# Editing a minibinder against CutA

The starting design was an 87-residue helical minibinder against the bacterial cation tolerance protein CutA. All structures and binding outcomes here were computed, not measured.

Target: MEDQAIVVLVTAPDMETGREIGRILVEKKLAACANVISPVNSLFTWEGKINDEQEVLLIIKSRLSIFQDRLLPAILELHPYQVPEVLALPVLVGNPAYLEWIAESTAGEL

Starting binder: KKSFKEINLIRKFRIFLRLLLRAIKSGNINKQKRVVKEMLALLKQGGVISEKEFKEMKKEVEKEDDNKFFEKMYKIFLKVLRKMEAQ

Predicted starting complex, target first:
Amino acid sequence: MEDQAIVVLVTAPDMETGREIGRILVEKKLAACANVISPVNSLFTWEGKINDEQEVLLIIKSRLSIFQDRLLPAILELHPYQVPEVLALPVLVGNPAYLEWIAESTAGEL
Amino acid sequence: KKSFKEINLIRKFRIFLRLLLRAIKSGNINKQKRVVKEMLALLKQGGVISEKEFKEMKKEVEKEDDNKFFEKMYKIFLKVLRKMEAQ
């Protein structure tokens, strides 16, 4: 049974931080790829006030089986915020060759 | 003689210092408050301030609407960063 490919969405406060996080995750084989998209306007209510902040969005390609024990802890360690946005979405279907590449790129080292 | 945890805390503090300066320059008070509260949480995590000090300082920050207060905080945090780096 093949491991489920996932897309992990992470917001980071700026491009420098986002690129740093993405680079480290790829180097550690915790992500096959990390796109860093800028600009992103983050709109949210916090302490009763509407905030509008420019951030970046990471789109991280990885595997479900390593999310809880390896990928998520690494993101939380690297991310500056105490409670960062980290959401994993399953890849329902995709290009088989690309999905295989995700698995190969995140395989191996414990 | 710094541990990985200490180096990582300094790295995060440096990121927030950069974000605070940008928020001050843009006049975005809400972001200034959020960033300072995150920086205070890091200082508590690193043992630089107590839980009591953290809670008191958070309340003071929440009441502030003046860019000048956060300019003062920036200067204080810059000194804290330099001390953390010097060990």

The binder's first helix ran across the target's Glu77–Tyr81 stretch and offered basic side chains to its acidic Asp14, Glu16 and Glu20. The second helix lay against the target's Phe44, Trp46, Glu53, Tyr81 and Gln82. Every edit below changed a binder residue in the current lead, initially this design.

## Design 1: Phe4→Ile, Ile15→Asn

The predicted interaction between the target and this variant suffered badly. Phe4 had rested on the target's Glu77 and Ile15 on its Pro80; afterwards, no reliable binding arrangement emerged. Polar asparagine may have covered the proline ring poorly, though neither edit was tested alone.

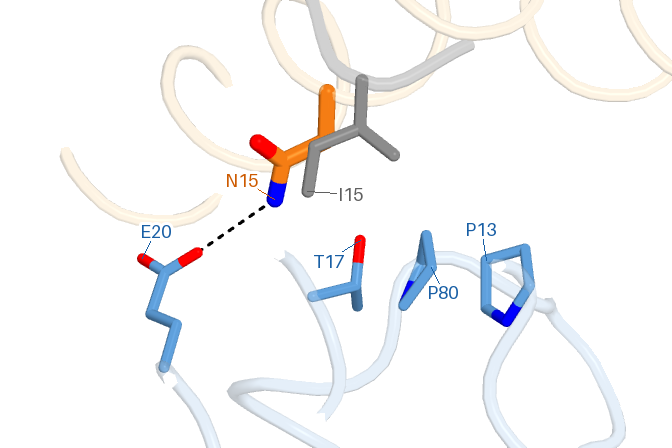
Ile15→Asn near the target's Thr17 and Pro80, with the old side chain gray, the new one orange and target residues blue. These views use one predicted model apiece and draw its polar contacts as dashes; only those that persist from model to model count as bonds in the text.

## Design 2: Phe4→Arg, Glu62→Arg

These edits appeared to improve predicted binding. In helix 1, Arg4 replaced packing against the target's Glu77 with a salt bridge. In helix 3, Glu62 had sat near the target's like-charged Glu47, which Arg62 now paired with. Both plausibly suited the acidic surface, and this became the current lead.

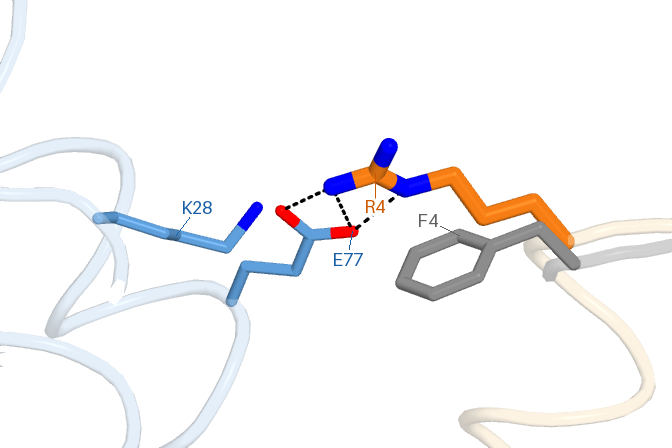
Phe4→Arg with the target's Lys28 and Glu77.

## Design 3: Arg34→Tyr, Glu38→Val, Arg62→Asn

With these edits, the modelled binder ended up binding far worse. On the target, Arg34 had engaged Phe44, Trp46 and Glu53; Glu38 had met Tyr81 and the Gln82 backbone; and Arg62 had paired with Glu47. None of the uncharged replacements held a lasting contact, so the blame could not be divided.

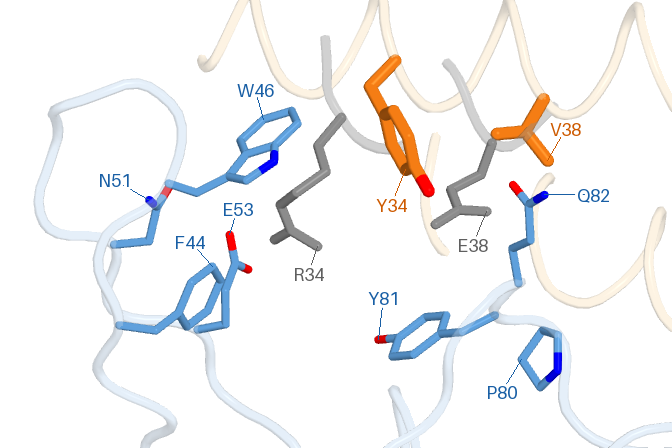
Arg34→Tyr and Glu38→Val near the target's Phe44, Trp46, Glu53 and Tyr81.

## Design 4: Phe16→Leu

With Phe16→Leu, binding was expected to increase relative to the current lead. Leucine kept phenylalanine's packing on the target's Pro80 and Tyr81, while nearby binder Lys12 gained contacts with the target's His79 and Leu76 backbone. The smaller side chain may have let helix 1 settle closer. The edit was carried forward.

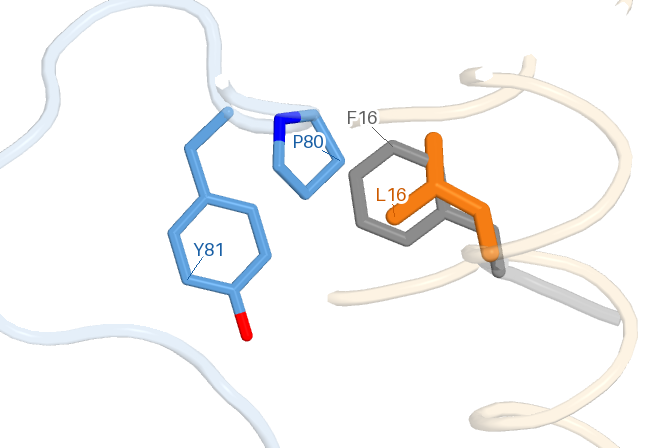
Phe16→Leu beside the target's Pro80 and Tyr81.

## Design 5: Lys31→Arg

The computed interaction with the Lys31→Arg variant was essentially unaffected. Both residues lay against the target's Glu53 and formed a salt bridge with it, so either positive side chain apparently served. The lead kept lysine.

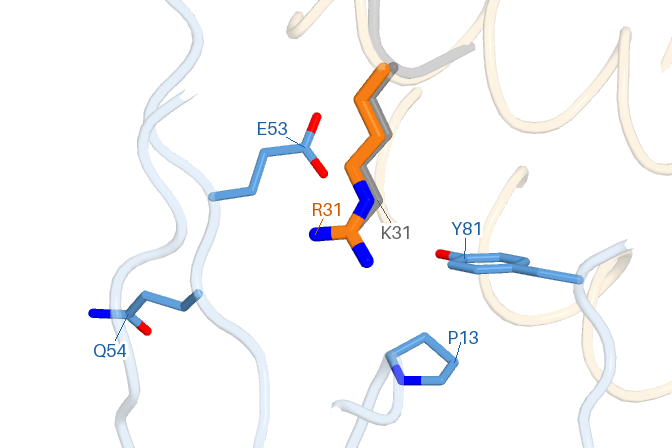
Lys31→Arg near the target's Pro13, Glu53 and Gln54.

## Design 6: Arg34→Ser, Lys37→Leu, Ala41→Ser

These helix 2 edits appeared to impair predicted binding. Ser34 and Leu37 still touched the target's Trp46, and Ser41 its Gln82. However, position 34 lost the target's Phe44, Asn51 and Glu53, and position 37 its Glu47. Packing alone seemingly could not replace the salt bridges.

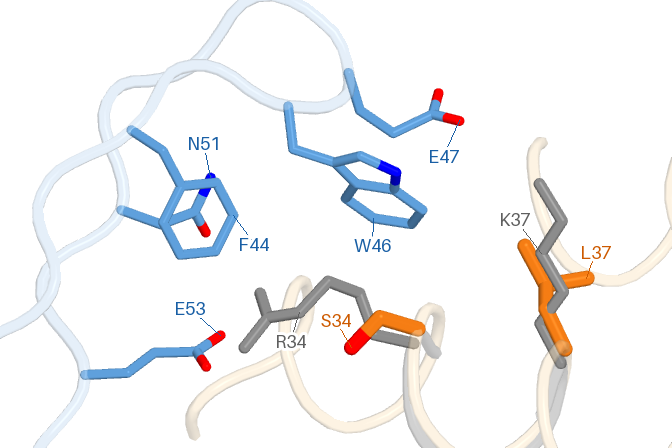
Arg34→Ser and Lys37→Leu near the target's Trp46, Glu47 and Glu53.

## Design 7: Arg11→Gln, Arg18→Asn, Lys33→Arg

As for this combination, the binder ended up binding worse in the model. Arg11 had reached the target's Glu20 and Leu78, and Arg18 its Asp14, Glu16 and Thr17. The shorter, neutral amides held none of these. Position 33 also left the target's Trp46 and sat near its positive Lys49, a further possible cost.

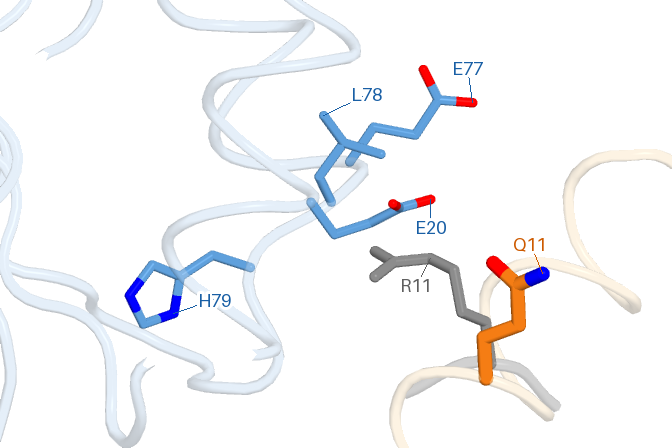
Arg11→Gln near the target's Glu20 and Leu78.

## Design 8: Leu19→Val, Lys31→Arg, Glu56→Lys

For this variant, binding was expected to rise above the current lead's. Val19 kept leucine's packing on the target's Pro13. Arg31 retained the target's Glu53 and added hydrogen bonds to its Pro13 and Gln54 backbone, although binder Arg4 lost its salt bridge. Position 56 had no persistent contact before or after.

Lys31→Arg alone had been neutral, so the gain probably required a companion edit. Perhaps smaller valine made room, or Lys56 complemented the target's charge from a distance. All three were carried forward.

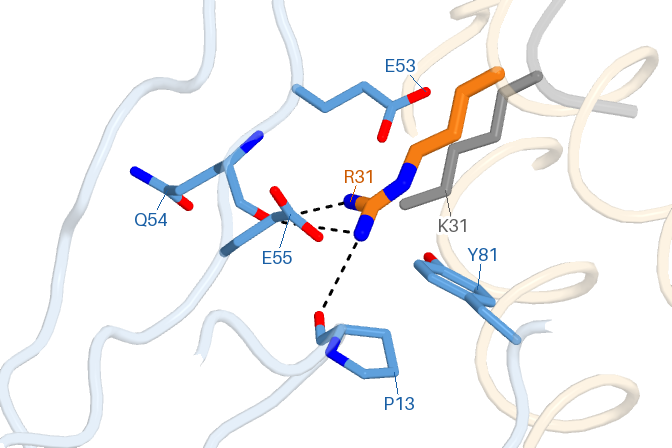
Lys31→Arg with the target's Pro13, Glu53 and Gln54.

## Design 9: Lys12→Glu, Arg31→Ala, Lys37→Pro

The modelled interaction suffered severely, and the variant could not be placed with confidence. Lys12 had donated hydrogen bonds to the target's Leu76, Glu77 and His79 backbone, which glutamate's carboxylate cannot do. Alanine removed Arg31's polar group, and proline may have distorted helix 2 where Lys37 had touched the target's Trp46.

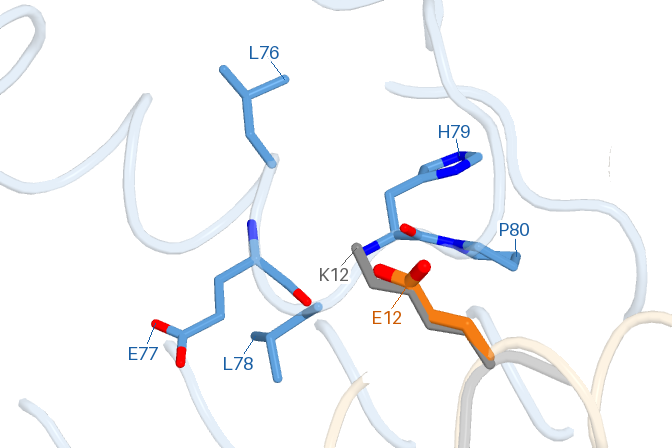
Lys12→Glu laid onto the earlier design's pose, near the target's Leu76, Glu77 and His79.

## Design 10: Ile15→Trp, Lys33→Arg, Glu38→Ala

These edits appeared to impair predicted binding greatly, leaving no trustworthy arrangement. Tryptophan may have been too bulky where Ile15 had fitted against the target's Thr17 and Pro80. Alanine could not reproduce Glu38's hydrogen bond to the target's Gln82, and Arg33 retained the positive charge that had sat near its Lys49.

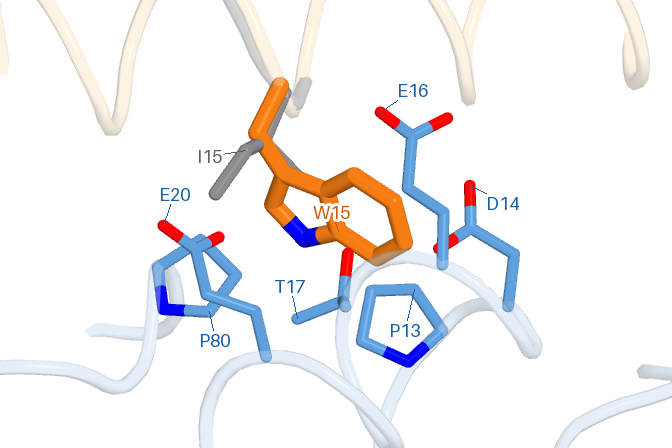
Ile15→Trp laid onto the earlier design's pose, near the target's Thr17 and Pro80.

## Design 11: Asn30→Arg, Lys58→Tyr

With this pair, the binder was predicted to bind better. Asn30 had only grazed the target, whereas the longer Arg30 lay against its Trp46 and Lys49 and hydrogen-bonded to its Asn51 and Trp46 backbone. In helix 3, Tyr58 replaced an unengaged lysine, packing against the target's Trp46 and Glu47 and hydrogen-bonding to the latter. Together they probably enclosed Trp46 more fully, and both were kept.

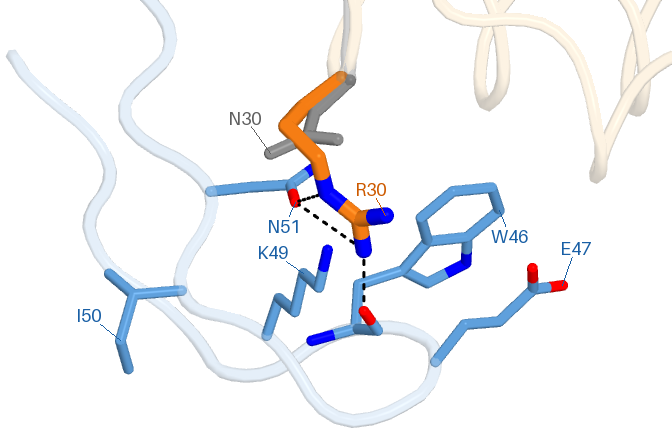
Asn30→Arg with the target's Trp46, Lys49 and Asn51.

## Design 12: Val35→Ile, Gln45→Asn

Once these edits were made, binding was expected to stay level with the current lead. Ile35 reached the target's Tyr81, which valine had not, and Asn45 turned a glancing contact with its Gln82 into a hydrogen bond. These additions apparently mattered little and were not kept.

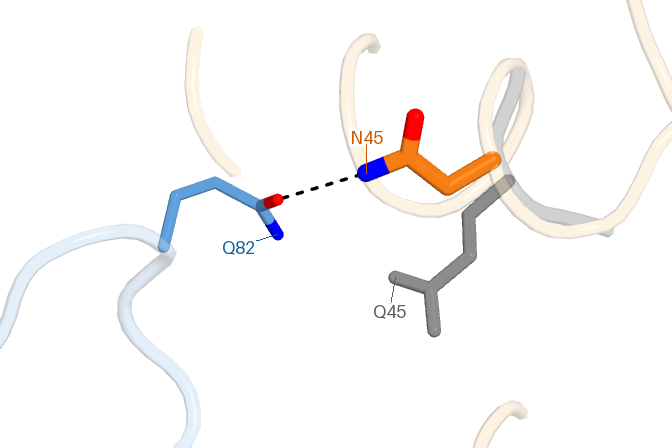
Gln45→Asn beside the target's Gln82.

## Design 13: Gln45→Asn, Lys68→Gly

The predicted interaction was about the same for this variant. Asn45 again hydrogen-bonded to the target's Gln82, while position 68, in helix 4, had no stable target contact as either residue. Competition from water may have limited that bond's value. The lead stood.

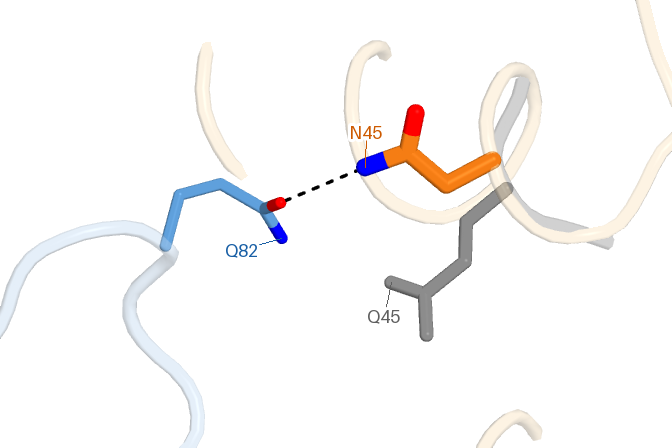
Gln45→Asn with the target's Gln82.

## Design 14: Ile7→Leu, Ala41→Leu

These edits appeared to have no real effect on computed binding. Position 7, in helix 1, stayed unengaged. Leu41 rested on the target's Gln82 as alanine had, and binder Gln45 gained a hydrogen bond to it. Neither edit was retained.

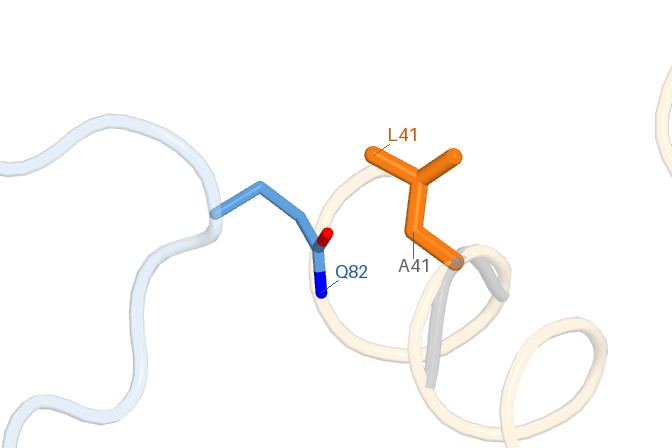
Ala41→Leu beside the target's Gln82.

## Design 15: Arg34→Asn

As for Arg34→Asn, the modelled binder ended up binding far worse. Arginine had packed against the target's Phe44, Trp46 and Tyr81 while forming a salt bridge with its Glu53. Asparagine managed only hydrogen bonds to the target's Asn51 and Glu53. Binder Arg30, Lys33 and Tyr58 also lost their packing on Trp46, suggesting that arginine's length and charge held this patch together.

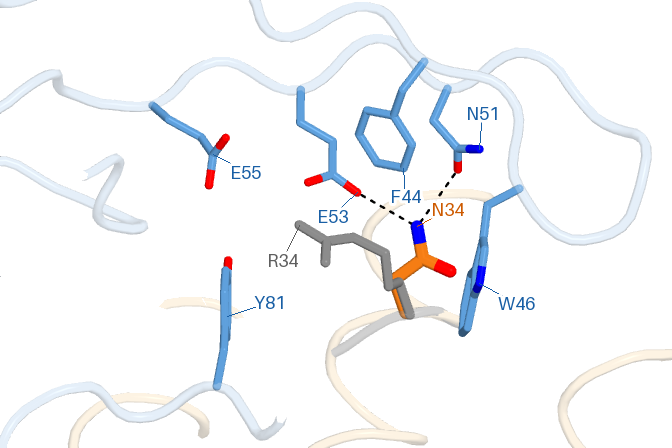
Arg34→Asn near the target's Phe44, Trp46, Glu53 and Tyr81.

## Design 16: Ala41→Leu

With Ala41→Leu alone, binding was expected to match the current lead's. The packing on the target's Gln82 persisted, and binder Gln45 again hydrogen-bonded to it. Extra hydrocarbon seemed to offer little against this polar residue, and alanine stayed.

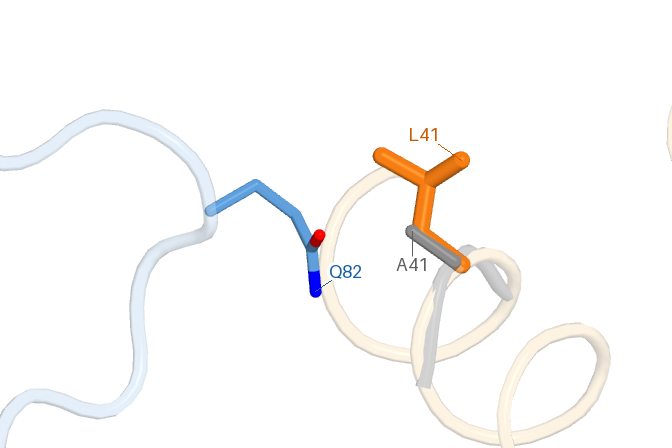
Ala41→Leu with the target's Gln82.

## Design 17: Lys12→Asn, Arg30→Val

The computed interaction with this variant suffered heavily. Asn12 still touched the target's Pro80 but lost lysine's hydrogen bonds to the Leu76, Glu77 and His79 backbone. Val30 packed against the target's Trp46, Lys49 and Asn51 without arginine's hydrogen bonds. Both losses probably reflected the removal of long, positive donors.

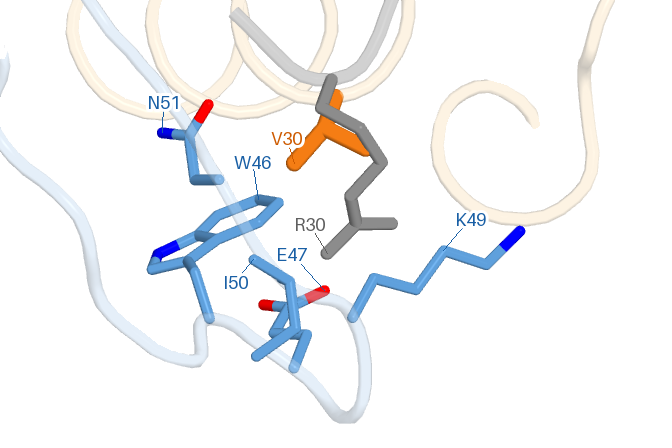
Arg30→Val near the target's Trp46, Lys49 and Asn51.

## What the predictions favor

Design 11 was the best overall, with a confidently modelled interface and far better predicted binding than the start. It carried Phe4→Arg, Phe16→Leu, Leu19→Val, Asn30→Arg, Lys31→Arg, Glu56→Lys, Lys58→Tyr and Glu62→Arg.

Final binder: KKSRKEINLIRKFRILLRVLLRAIKSGNIRRQKRVVKEMLALLKQGGVISEKEFKKMYKEVRKEDDNKFFEKMYKIFLKVLRKMEAQ

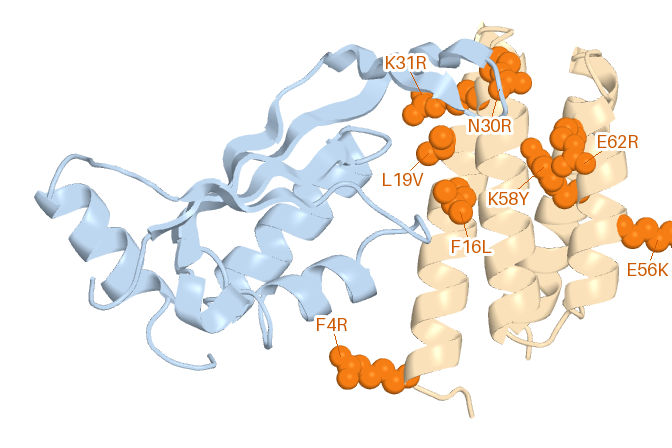
The final complex, with the target pale blue, the binder pale orange and side chains changed from the start as orange spheres.

On helix 1, the predictions favored arginines at 4, 11, 18 and 22 facing the target's acids, and Lys12 donating to its backbone around Glu77. Moderately sized aliphatic residues at 15, 16 and 19 suited the target's Pro80, Tyr81 and Pro13.

On helix 2, Arg34 was the best-supported requirement, joining the target's aromatic patch to its Glu53. Binder Arg30 and Tyr58 covered the target's Trp46, Arg31 paired with its Glu53, Lys37 with its Glu47, and Glu38 bonded to its Gln82 backbone. Edits at binder positions 41 and 45 offered no clear gain.

The predictions argued against shortening or neutralizing the basic interface residues, placing acids near the target's acids, and putting proline in helix 2 or a polar or bulky residue at 15. Most of these warnings came from combined edits; only the one for Arg34 was isolated.